# Designing an antibody against RimM

Our starting design is an antibody Fv set against the strands and loops of RimM, a ribosome maturation factor from Actinomycetes. Every complex here is a computer model, so the binding outcomes are predictions, not measurements.

Target: MTQVQVGRIGRPHGVRGEVTVTPQTDDPDTRFAAGSVLVTEPAGRGPLTVAGSRRSGGVLVVAFAGVPDRTAAEQLRGTVLTVDSDELPEPTDDDEFYDHQLVGLAVHDEAGELLGQVTGVLHPPAAPVLEVARPDGSEELVPFVRAIVPVVDLAAGRLVVTPPDGMFAR

Starting design: VH: EVQLVESGGGLVQPKGSLKLSCAASGFTFSKHSMNWVRQAPGKGLEWVARIESKSDNYVTYYADSVKDRFTISRDDSQSMLYLQMNNLKTEDTAMYYCVRGFMDYWGQGTSVTVSS VL: DIQMTQSPASLSASVGETVTITCRASGNVRNWVAWFQQKQGKSPQLLVYNTKVLQDGVPSRFSGSGSGTQYSLKINSLQPEDFGSYYCQHAYGTPWTFGGGTKLEIK

Modelled complex:
Amino acid sequence: MTQVQVGRIGRPHGVRGEVTVTPQTDDPDTRFAAGSVLVTEPAGRGPLTVAGSRRSGGVLVVAFAGVPDRTAAEQLRGTVLTVDSDELPEPTDDDEFYDHQLVGLAVHDEAGELLGQVTGVLHPPAAPVLEVARPDGSEELVPFVRAIVPVVDLAAGRLVVTPPDGMFAR
Amino acid sequence: EVQLVESGGGLVQPKGSLKLSCAASGFTFSKHSMNWVRQAPGKGLEWVARIESKSDNYVTYYADSVKDRFTISRDDSQSMLYLQMNNLKTEDTAMYYCVRGFMDYWGQGTSVTVSS
Amino acid sequence: DIQMTQSPASLSASVGETVTITCRASGNVRNWVAWFQQKQGKSPQLLVYNTKVLQDGVPSRFSGSGSGTQYSLKINSLQPEDFGSYYCQHAYGTPWTFGGGTKLEIK
């Protein structure tokens, strides 16, 4: 089994035992999701289970189970976090849509008019964004949120949008 | 129940004019683009013209074969689509269909015959 | 202008067989392809749009596929009501053009 370094613990952040982490992975949101178990170097400091993570001012901040305060967090400074290469996770949330499920869906408005087709999905920090191609070759960027995309019908191969005024007007 | 009912077809001489109408019901007409499609006797389908909805500023498009002779228009208050056909030619002889959007609903058609 | 070359022009098949009709576009139509069925003496009906999305009420034995310049309509387990003419059409930019049609005759 090959241990893959995914980050290094930095300084304590706040008074509730959070720490900064310098990520060394292309997918920090998965690696530092709640419930993730990370091996440590030195081994005696771990393993550590992620209780939660967030970004603060562009810095990854992680809470670990069993690390309740700043004093405990300070003792973790410099710890290298690793995972077994066989434990790199697959997508697991049954209520989420994978990109490949969304690409190719027809995009309709509430009146039933065809507006476009999904050609891609972008993943900015706030929410996914659908890339929707129009028949004239133009593209719309549609936030993938329930207020704008209230219906996704994978079996029918389509979704319904309630776009803000002007979103598809061109 | 979406319904599209064409009218105004008939026999007309070359260089004549004719105006086709299409009465729409069963949907919010003003929210859909509309088309005319024609089919010459024993031949395939030919897209003729398209008019966008109000939200796309009623932009119109025409096949090259009819450009400058035909005018597509709509009256959203009456849910009507129109095709004004001027300077008719024998090759304009066809069944003319009123067609919604990206062609999801078709009328039964109205026949136009251009003959001396 | 993009032209759609549809083949075959005619086809005979028995009930229960599977048939495939193809269209080649003269340029990339970016999956903006639809398929229509026209029974004798009737107006056309939409079967498939955006290459593979079935119109409501169309039996699942119909399916569309393709990308770029090559597209297909497949009819599994032909039924007697499937005979008639079939047309492909692109909706990528104007003018919108139809293929020449395929006449499907059931033996």
């Amino acid at each position: 089994m090959t241990q893959v370094q995914v980050g290094r613990i930095g300084r304590p952040h706040g008074v509730r035992g959070e720490v900064t982490v310098t990520p060394q992975t292309d997918d920090p949101d998965t690696r530092f999701a709640a419930g993730s178990v990370l091996v440590t170097e030195p081994a005696g400091r771990g393993p550590l289970t992620v209780a939660g993570s967030r970004r603060s001012g562009g810095v990854l901040v992680v809470a670990f189970a069993g690390v309740p305060d700043r004093t405990a967090a300070e003792q973790l400074r410099g710890t290298v976090l690793t995972v077994d290469s066989d434990e790199l996770p697959e997508p697991t949330d049954d209520d989420e849509f994978y990109d490949h499920q969304l690409v190719g869906l027809a995009v309709h408005d509430e009146a039933g008019e065809l507006l476009g087709q999904v050609t891609g999905v972008l993943h900015p920090p706030a929410a996914p964004v659908l890339e929707v191609a129009r028949p004239d070759g133009s593209e719309e960027l549609v936030p993938f949120v329930r207020a704008i995309v209230p219906v996704v019908d994978l079996a029918a191969g389509r979704l319904v949008v309630t776009p803000p005024d002007g979103m598809f007007a061109r | 129940e979406v319904q599209l009912v064409e009218s105004g077809g008939g026999l007309v001489q070359p260089k004549g004019s004719l105006k086709l109408s299409c009465a729409a019901s069963g949907f919010t007409f003003s929210k859909h683009s509309m088309n005319w499609v024609r089919q010459a006797p024993g031949k395939g389908l030919e897209w003729v013209a398209r008019i966008e909805s109000k939200s796309d500023n009623y932009v119109t498009y025409y096949a090259d074969s009819v450009k400058d002779r035909f005018t597509i228009s709509r009256d959203d208050s009456q849910s009507m689509l129109y095709l004004q056909m001027n300077n008719l030619k024998t090759e304009d002889t066809a069944m003319y269909y009123c067609v919604r959007g990206f062609m999801d609903y078709w009328g039964q058609g109205t026949s136009v015959t251009v003959s001396s | 202008d993009i032209q759609m070359t549809q083949s075959p022009a005619s086809l005979s098949a028995s009930v229960g067989e599977t048939v495939t009709i193809t269209c080649r576009a003269s340029g990339n139509v970016r999956n903006w392809v639809a398929w229509f069925q026209q029974k004798q003496g009737k107006s056309p009906q939409l079967l498939v749009y955006n290459t593979k999305v079935l119109q409501d009420g169309v039996p699942s034995r119909f399916s569309g596929s393709g990308s770029g310049t090559q597209y297909s309509l497949k009819i599994n387990s032909l039924q007697p009501e499937d005979f008639g003419s079939y047309y492909c059409q692109h909706a990528y930019g104007t003018p919108w053009t139809f293929g020449g049609g395929t006449k499907l005759e059931i033996k």

Numbering runs sequentially along each chain. Antibody residues are labelled heavy or light, and the rest belong to RimM.

Heavy Lys31, His32 and Ser33 meet the target loop from Ala111 to Glu113. Heavy Phe102, light Trp32 and light Tyr49 surround Leu114, while light Asp56 forms a salt bridge with Arg158. Each trial is compared with the baseline, the best design so far.

## Trial 1

We begin with heavy His32→Phe and light Asp56→Glu. The histidine hydrogen-bonds to Glu113 and the Ala111 backbone, and the aspartate pairs with Arg158.

The modelled interaction gets weaker. Phenylalanine stays against the loop but cannot make those bonds, and the longer glutamate loses the salt bridge. Either loss could be responsible.

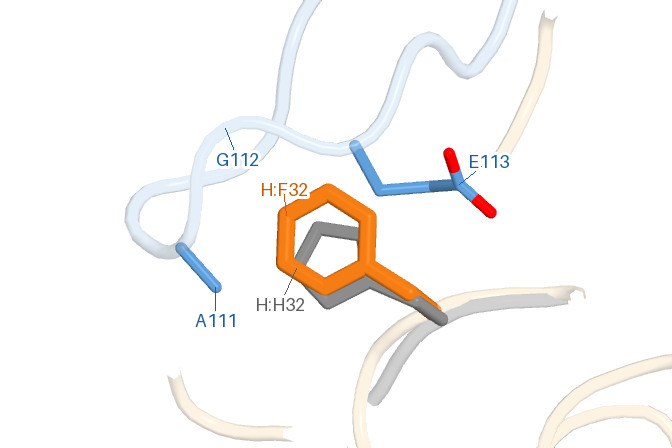
Heavy His32→Phe beside Ala111, Gly112 and Glu113, with the old side chain gray, the new one orange and target residues blue. These views use one predicted model apiece and draw its polar contacts as dashes; the text follows the consensus of the predictions, so the two can differ.

## Trial 2

Next come heavy Asp56→Asn, which grazes Arg134 and the Phe168–Arg170 tail, and light Val29→Ile, which has no lasting target contact.

The pair is predicted to stabilize the complex and becomes the baseline. Asparagine only brushes the tail, isoleucine stays off the target, and light Asn50 now rests against Gln117. Perhaps the larger isoleucine adjusts the light-chain loops from behind.

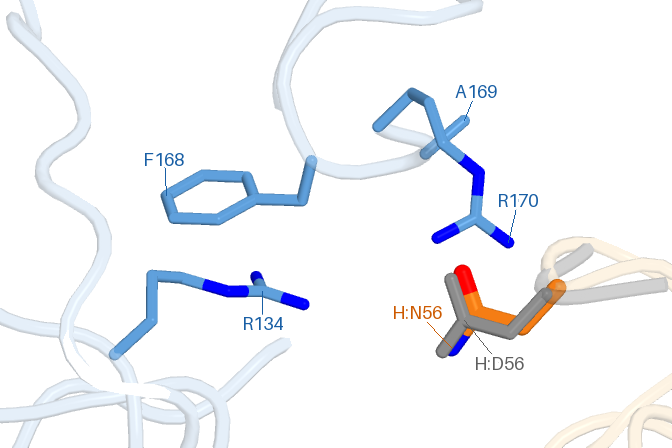
Heavy Asp56→Asn with Arg134, Phe168, Ala169 and Arg170.

## Trial 3

Heavy Asn56→Asp reverses that swap beside the tail, together with light Asn50→Thr against Gln117.

This is expected to be a stronger binder, and we carry it forward. Contacts hardly change, though branched threonine may fit Gln117 more snugly. Evidently the design can advance without the heavy-chain asparagine.

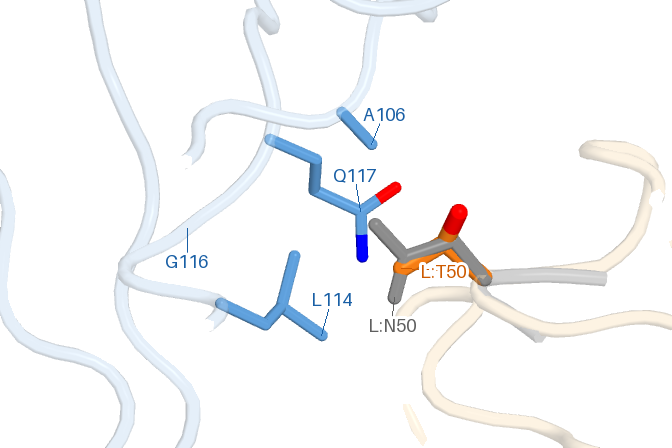
Light Asn50→Thr with Ala106, Leu114, Gly116 and Gln117.

## Trial 4

Heavy His32→Phe returns at the Ala111 loop, with light Arg30→Lys, whose backbone bonds to Gln117, and light Thr51→Ala, off the interface.

The set is predicted to be harmless, and the baseline stands. Lysine keeps the backbone bond, while phenylalanine again gives up histidine's bonds. Those may be dispensable, which points suspicion in trial 1 toward the lost salt bridge.

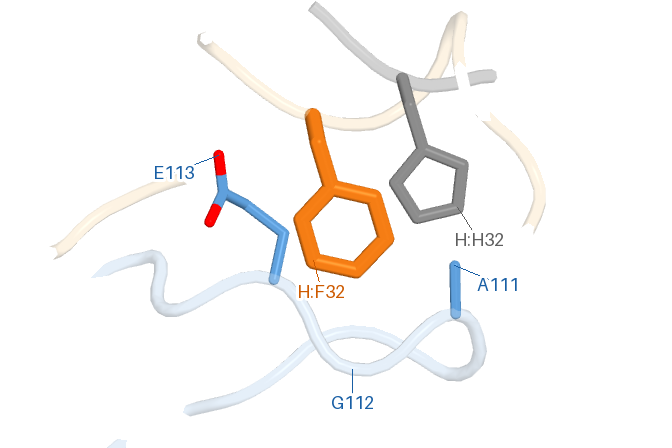
Heavy His32→Phe with Ala111, Gly112 and Glu113.

## Trial 5

Now we try heavy Ser33→Pro, light Arg30→Leu and light Tyr49→His. The serine bonds to Glu113 and the arginine's backbone to Gln117. The framework tyrosine covers Ala106, His108 and Leu114, bonding to His108 and Arg158.

These swaps are predicted to destabilize the complex severely, leaving no reliable placement. Proline lacks serine's hydroxyl and backbone NH, and histidine lacks tyrosine's reach, so there is more than one plausible cause.

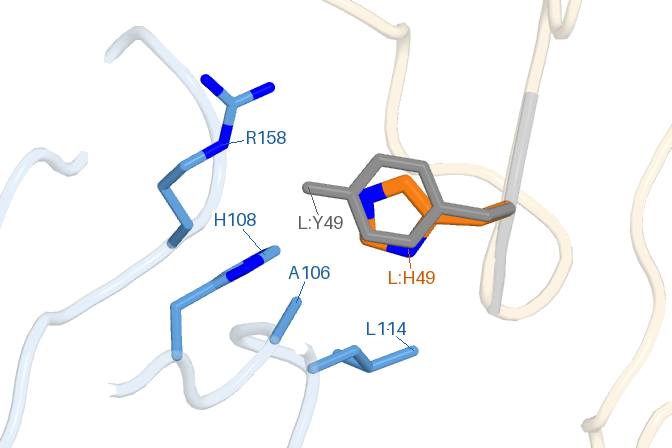
Light Tyr49→His, laid onto the earlier design's pose, with Ala106, His108, Leu114 and Arg158.

## Trial 6

Heavy Asp104→Gln and light Val33→Leu alter residues without steady target contact, while light Lys52→Asn alters one that skims Gly104.

The combination is expected to hurt. Glutamine just reaches Leu114, asparagine loses touch with the target, and heavy His32 settles against Ala111. These small shifts don't explain the result.

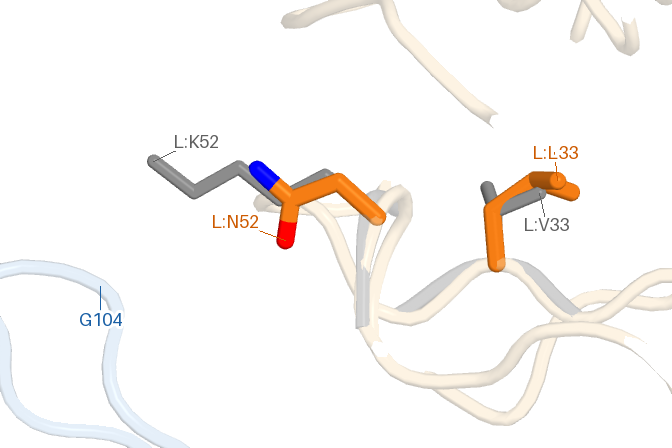
Light Lys52→Asn and Val33→Leu with target Gly104.

## Trial 7

Heavy Gly101, at the edge of Glu113, and light Val53, against Gly157, undergo Gly101→Asp and Val53→Thr.

We get what is expected to be a much weaker binder, with no dependable pose. Aspartate may crowd and repel Glu113, and threonine makes a nonpolar contact partly polar.

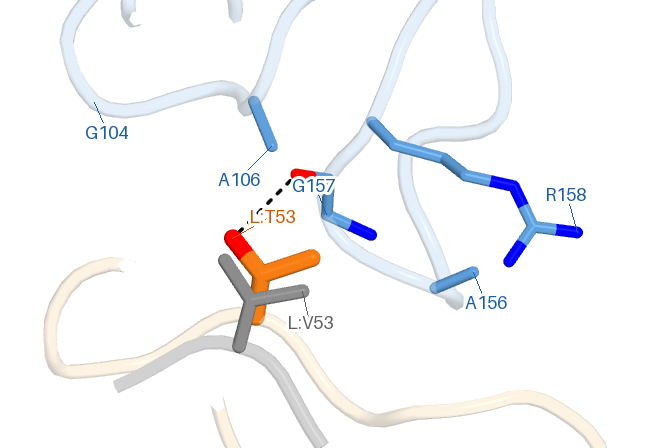
Light Val53→Thr with Gly104, Ala106, Ala156, Gly157 and Arg158.

## Trial 8

Here are heavy His32→Tyr at the Ala111 loop, light Val33→Leu off the interface, and light Thr50→Asn against Gln117.

The modelled interaction gets far weaker, and its geometry becomes uncertain. Phenylalanine was tolerated at heavy 32, so a larger ring alone is an unlikely explanation. The added hydroxyl, the leucine or the loss of threonine could each contribute.

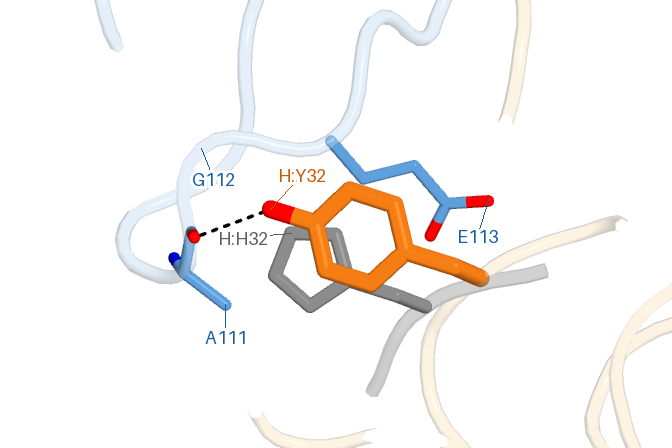
Heavy His32→Tyr with Ala111, Gly112 and Glu113.

## Trial 9

We combine heavy Lys31→Ile with light Gly93→Glu. The lysine leans on Ala111, and the glycine bonds to Pro135, backbone to backbone.

This is predicted to be very harmful, and no convincing arrangement emerges. Glycine may permit a close approach that a side chain obstructs, though the isoleucine could also matter.

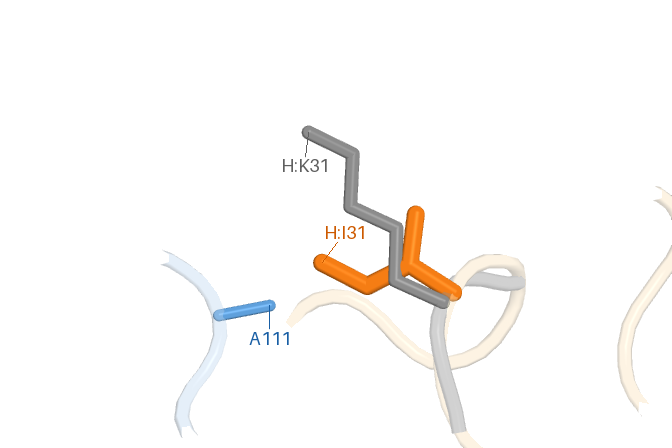
Heavy Lys31→Ile, laid onto the earlier design's pose, with Ala111.

## Trial 10

The swaps are heavy Glu52→Pro, light Arg30→Lys and light Ala91→Met. The glutamate sits close to Glu113, the arginine's backbone bonds to Gln117, and the alanine grazes Pro135.

Together they are predicted to be helpful, giving a new baseline. Proline leaves the target alone, and both light-chain positions keep their contacts. Heavy Tyr61 gains a hydrogen bond to Arg170, while heavy His32 loses its bond to Glu113. Relief of repulsion between the glutamates is a likely reason, although no swap is isolated.

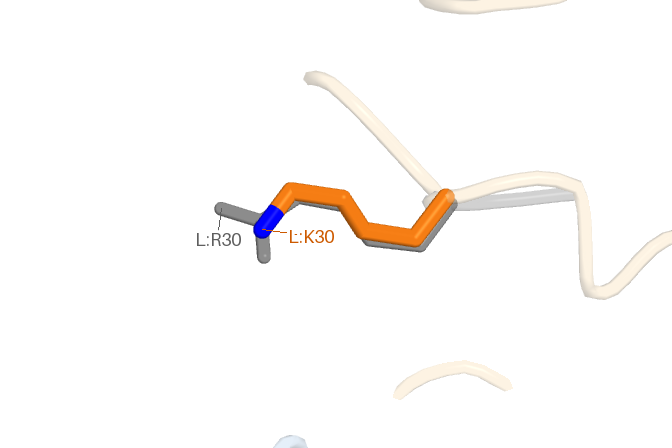
Light Arg30→Lys, with no target residue close enough to be drawn.

## Trial 11

Light Leu54→Ala and light Gly93→Ser change residues that bond through their backbones, to Arg158 and Pro135 respectively.

The pair is expected to hurt badly. Alanine keeps its bond, but serine loses Pro135, and heavy Tyr61 releases Arg170. As with glutamate earlier, a side chain at light 93 seems hard to accommodate.

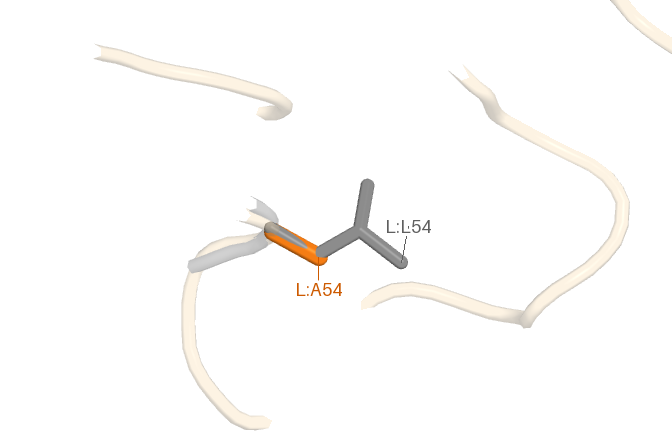
Light Leu54→Ala, with no target residue close enough to be drawn.

## Trial 12

Heavy Gly101→Ile adds bulk near Glu113, and light Asp56→Gly removes the partner of Arg158.

The changes are predicted to destabilize the complex greatly, and the antibody cannot be placed with confidence. Heavy 101 may lack room for either charged or nonpolar side chains, but the missing salt bridge could also account for this.

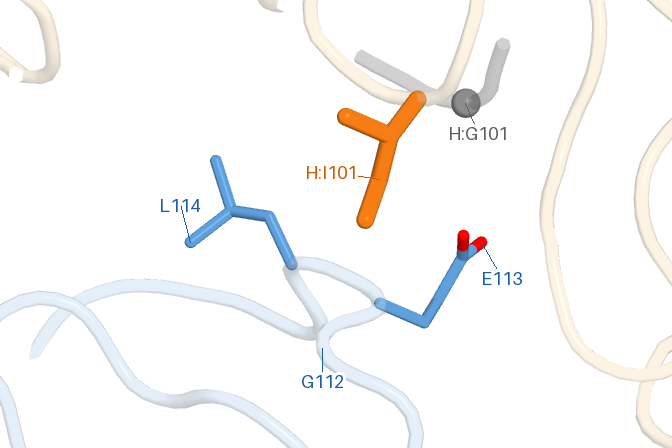
Heavy Gly101→Ile with Gly112, Glu113 and Leu114.

## Trial 13

Heavy Lys31→Arg, against Ala111, joins light Val53→Gly, against Gly157, and light Leu54→Phe, whose backbone bonds to Arg158.

The modelled interaction gets much weaker. Phenylalanine adds packing and a backbone bond with Ala156, but glycine makes only glancing contact. Heavy Tyr61 loses Arg170 and light Thr50 loses Gln117, suggesting that the local gain shifts the wider fit.

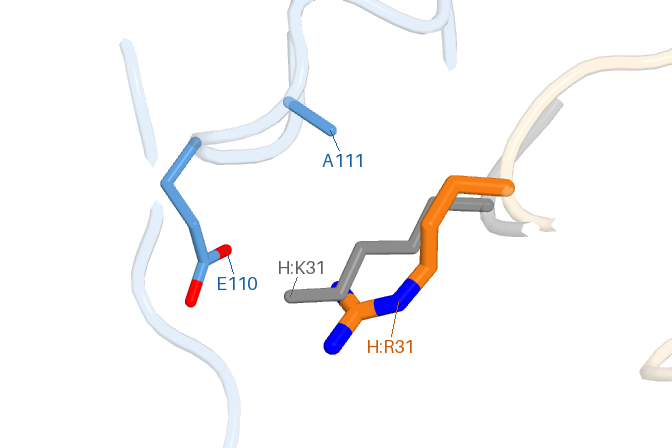
Heavy Lys31→Arg with Glu110 and Ala111.

## Trial 14

Heavy Lys31→Arg, again at Ala111, accompanies light Lys30→Val and light Asn31→Ser. The light lysine's backbone bonds to Gln117, which the asparagine brushes.

This is expected to be a weaker binder. Arginine gains a salt bridge with Glu110 and the Gln117 contacts survive, yet heavy Tyr61 again loses Arg170. The new charge pair apparently cannot offset the costs.

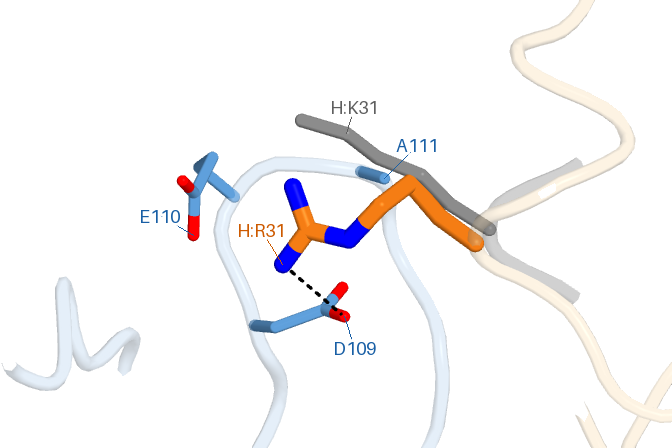
Heavy Lys31→Arg with Asp109, Glu110 and Ala111.

## Trial 15

Heavy Phe102→Gln replaces a ring lying against His108 and Leu114, while light Asn31→Thr sits at the fringe of Gln117.

The outcome is predicted to be seriously harmful. Glutamine bonds to the Gly112 backbone and keeps Leu114 but loses His108. Threonine bonds to Gln117, while light Lys30 stops doing so. New hydrogen bonds probably compensate poorly for lost aromatic packing.

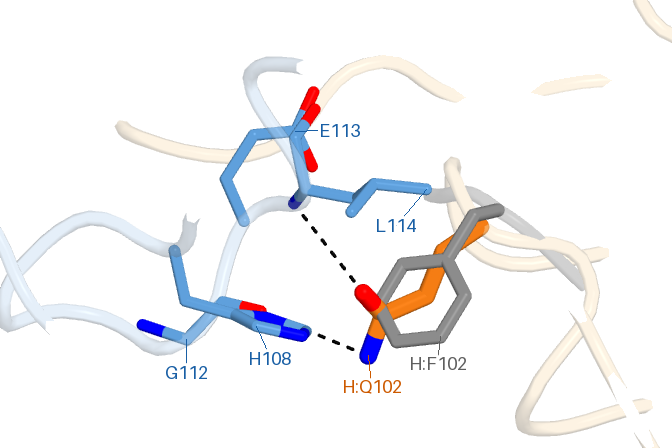
Heavy Phe102→Gln with His108, Gly112, Glu113 and Leu114.

## Trial 16

Heavy Asp56→Glu lengthens a residue now resting on Arg170. Light Trp32→Asn replaces a ring spanning Leu114, Gly116, Gln117, Arg134 and Pro135.

The modelled interaction gets drastically weaker, with no trustworthy pose. The likelier cause is that small, polar asparagine cannot cover tryptophan's broad footprint.

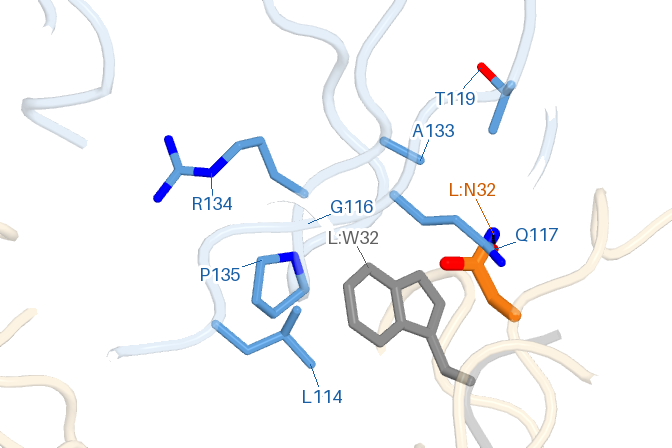
Light Trp32→Asn with Leu114, Gly116, Gln117, Thr119, Ala133, Arg134 and Pro135.

## What RimM wants from a binder

The best design comes from trial 10. It carries heavy Glu52→Pro and light Val29→Ile, Arg30→Lys, Asn50→Thr and Ala91→Met. Its interface is confidently modelled, and it is expected to be a much stronger binder than the start.

Final design: VH: EVQLVESGGGLVQPKGSLKLSCAASGFTFSKHSMNWVRQAPGKGLEWVARIPSKSDNYVTYYADSVKDRFTISRDDSQSMLYLQMNNLKTEDTAMYYCVRGFMDYWGQGTSVTVSS VL: DIQMTQSPASLSASVGETVTITCRASGNIKNWVAWFQQKQGKSPQLLVYTTKVLQDGVPSRFSGSGSGTQYSLKINSLQPEDFGSYYCQHMYGTPWTFGGGTKLEIK

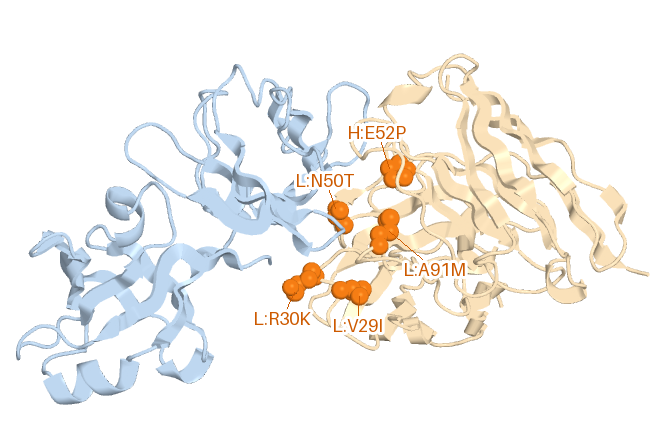
The whole final complex, with the target pale blue, the binder pale orange and side chains that differ from the start as orange spheres.

Because swaps came in groups, the lessons for individual positions are inferences. The predictions favor large aromatics around Leu114: heavy Phe102, light Trp32 and light Tyr49. Around that core they favor a hydroxyl at heavy 33 for Glu113, heavy Tyr61 reaching Arg170, and a short acid at light 56 for Arg158. Light Thr50 suits Gln117, and nonpolar light Val53 suits Gly157.

They also favor keeping glycine at heavy 101 and light 93, avoiding negative charge beside Glu113, and declining new polar contacts that come at the expense of existing packing.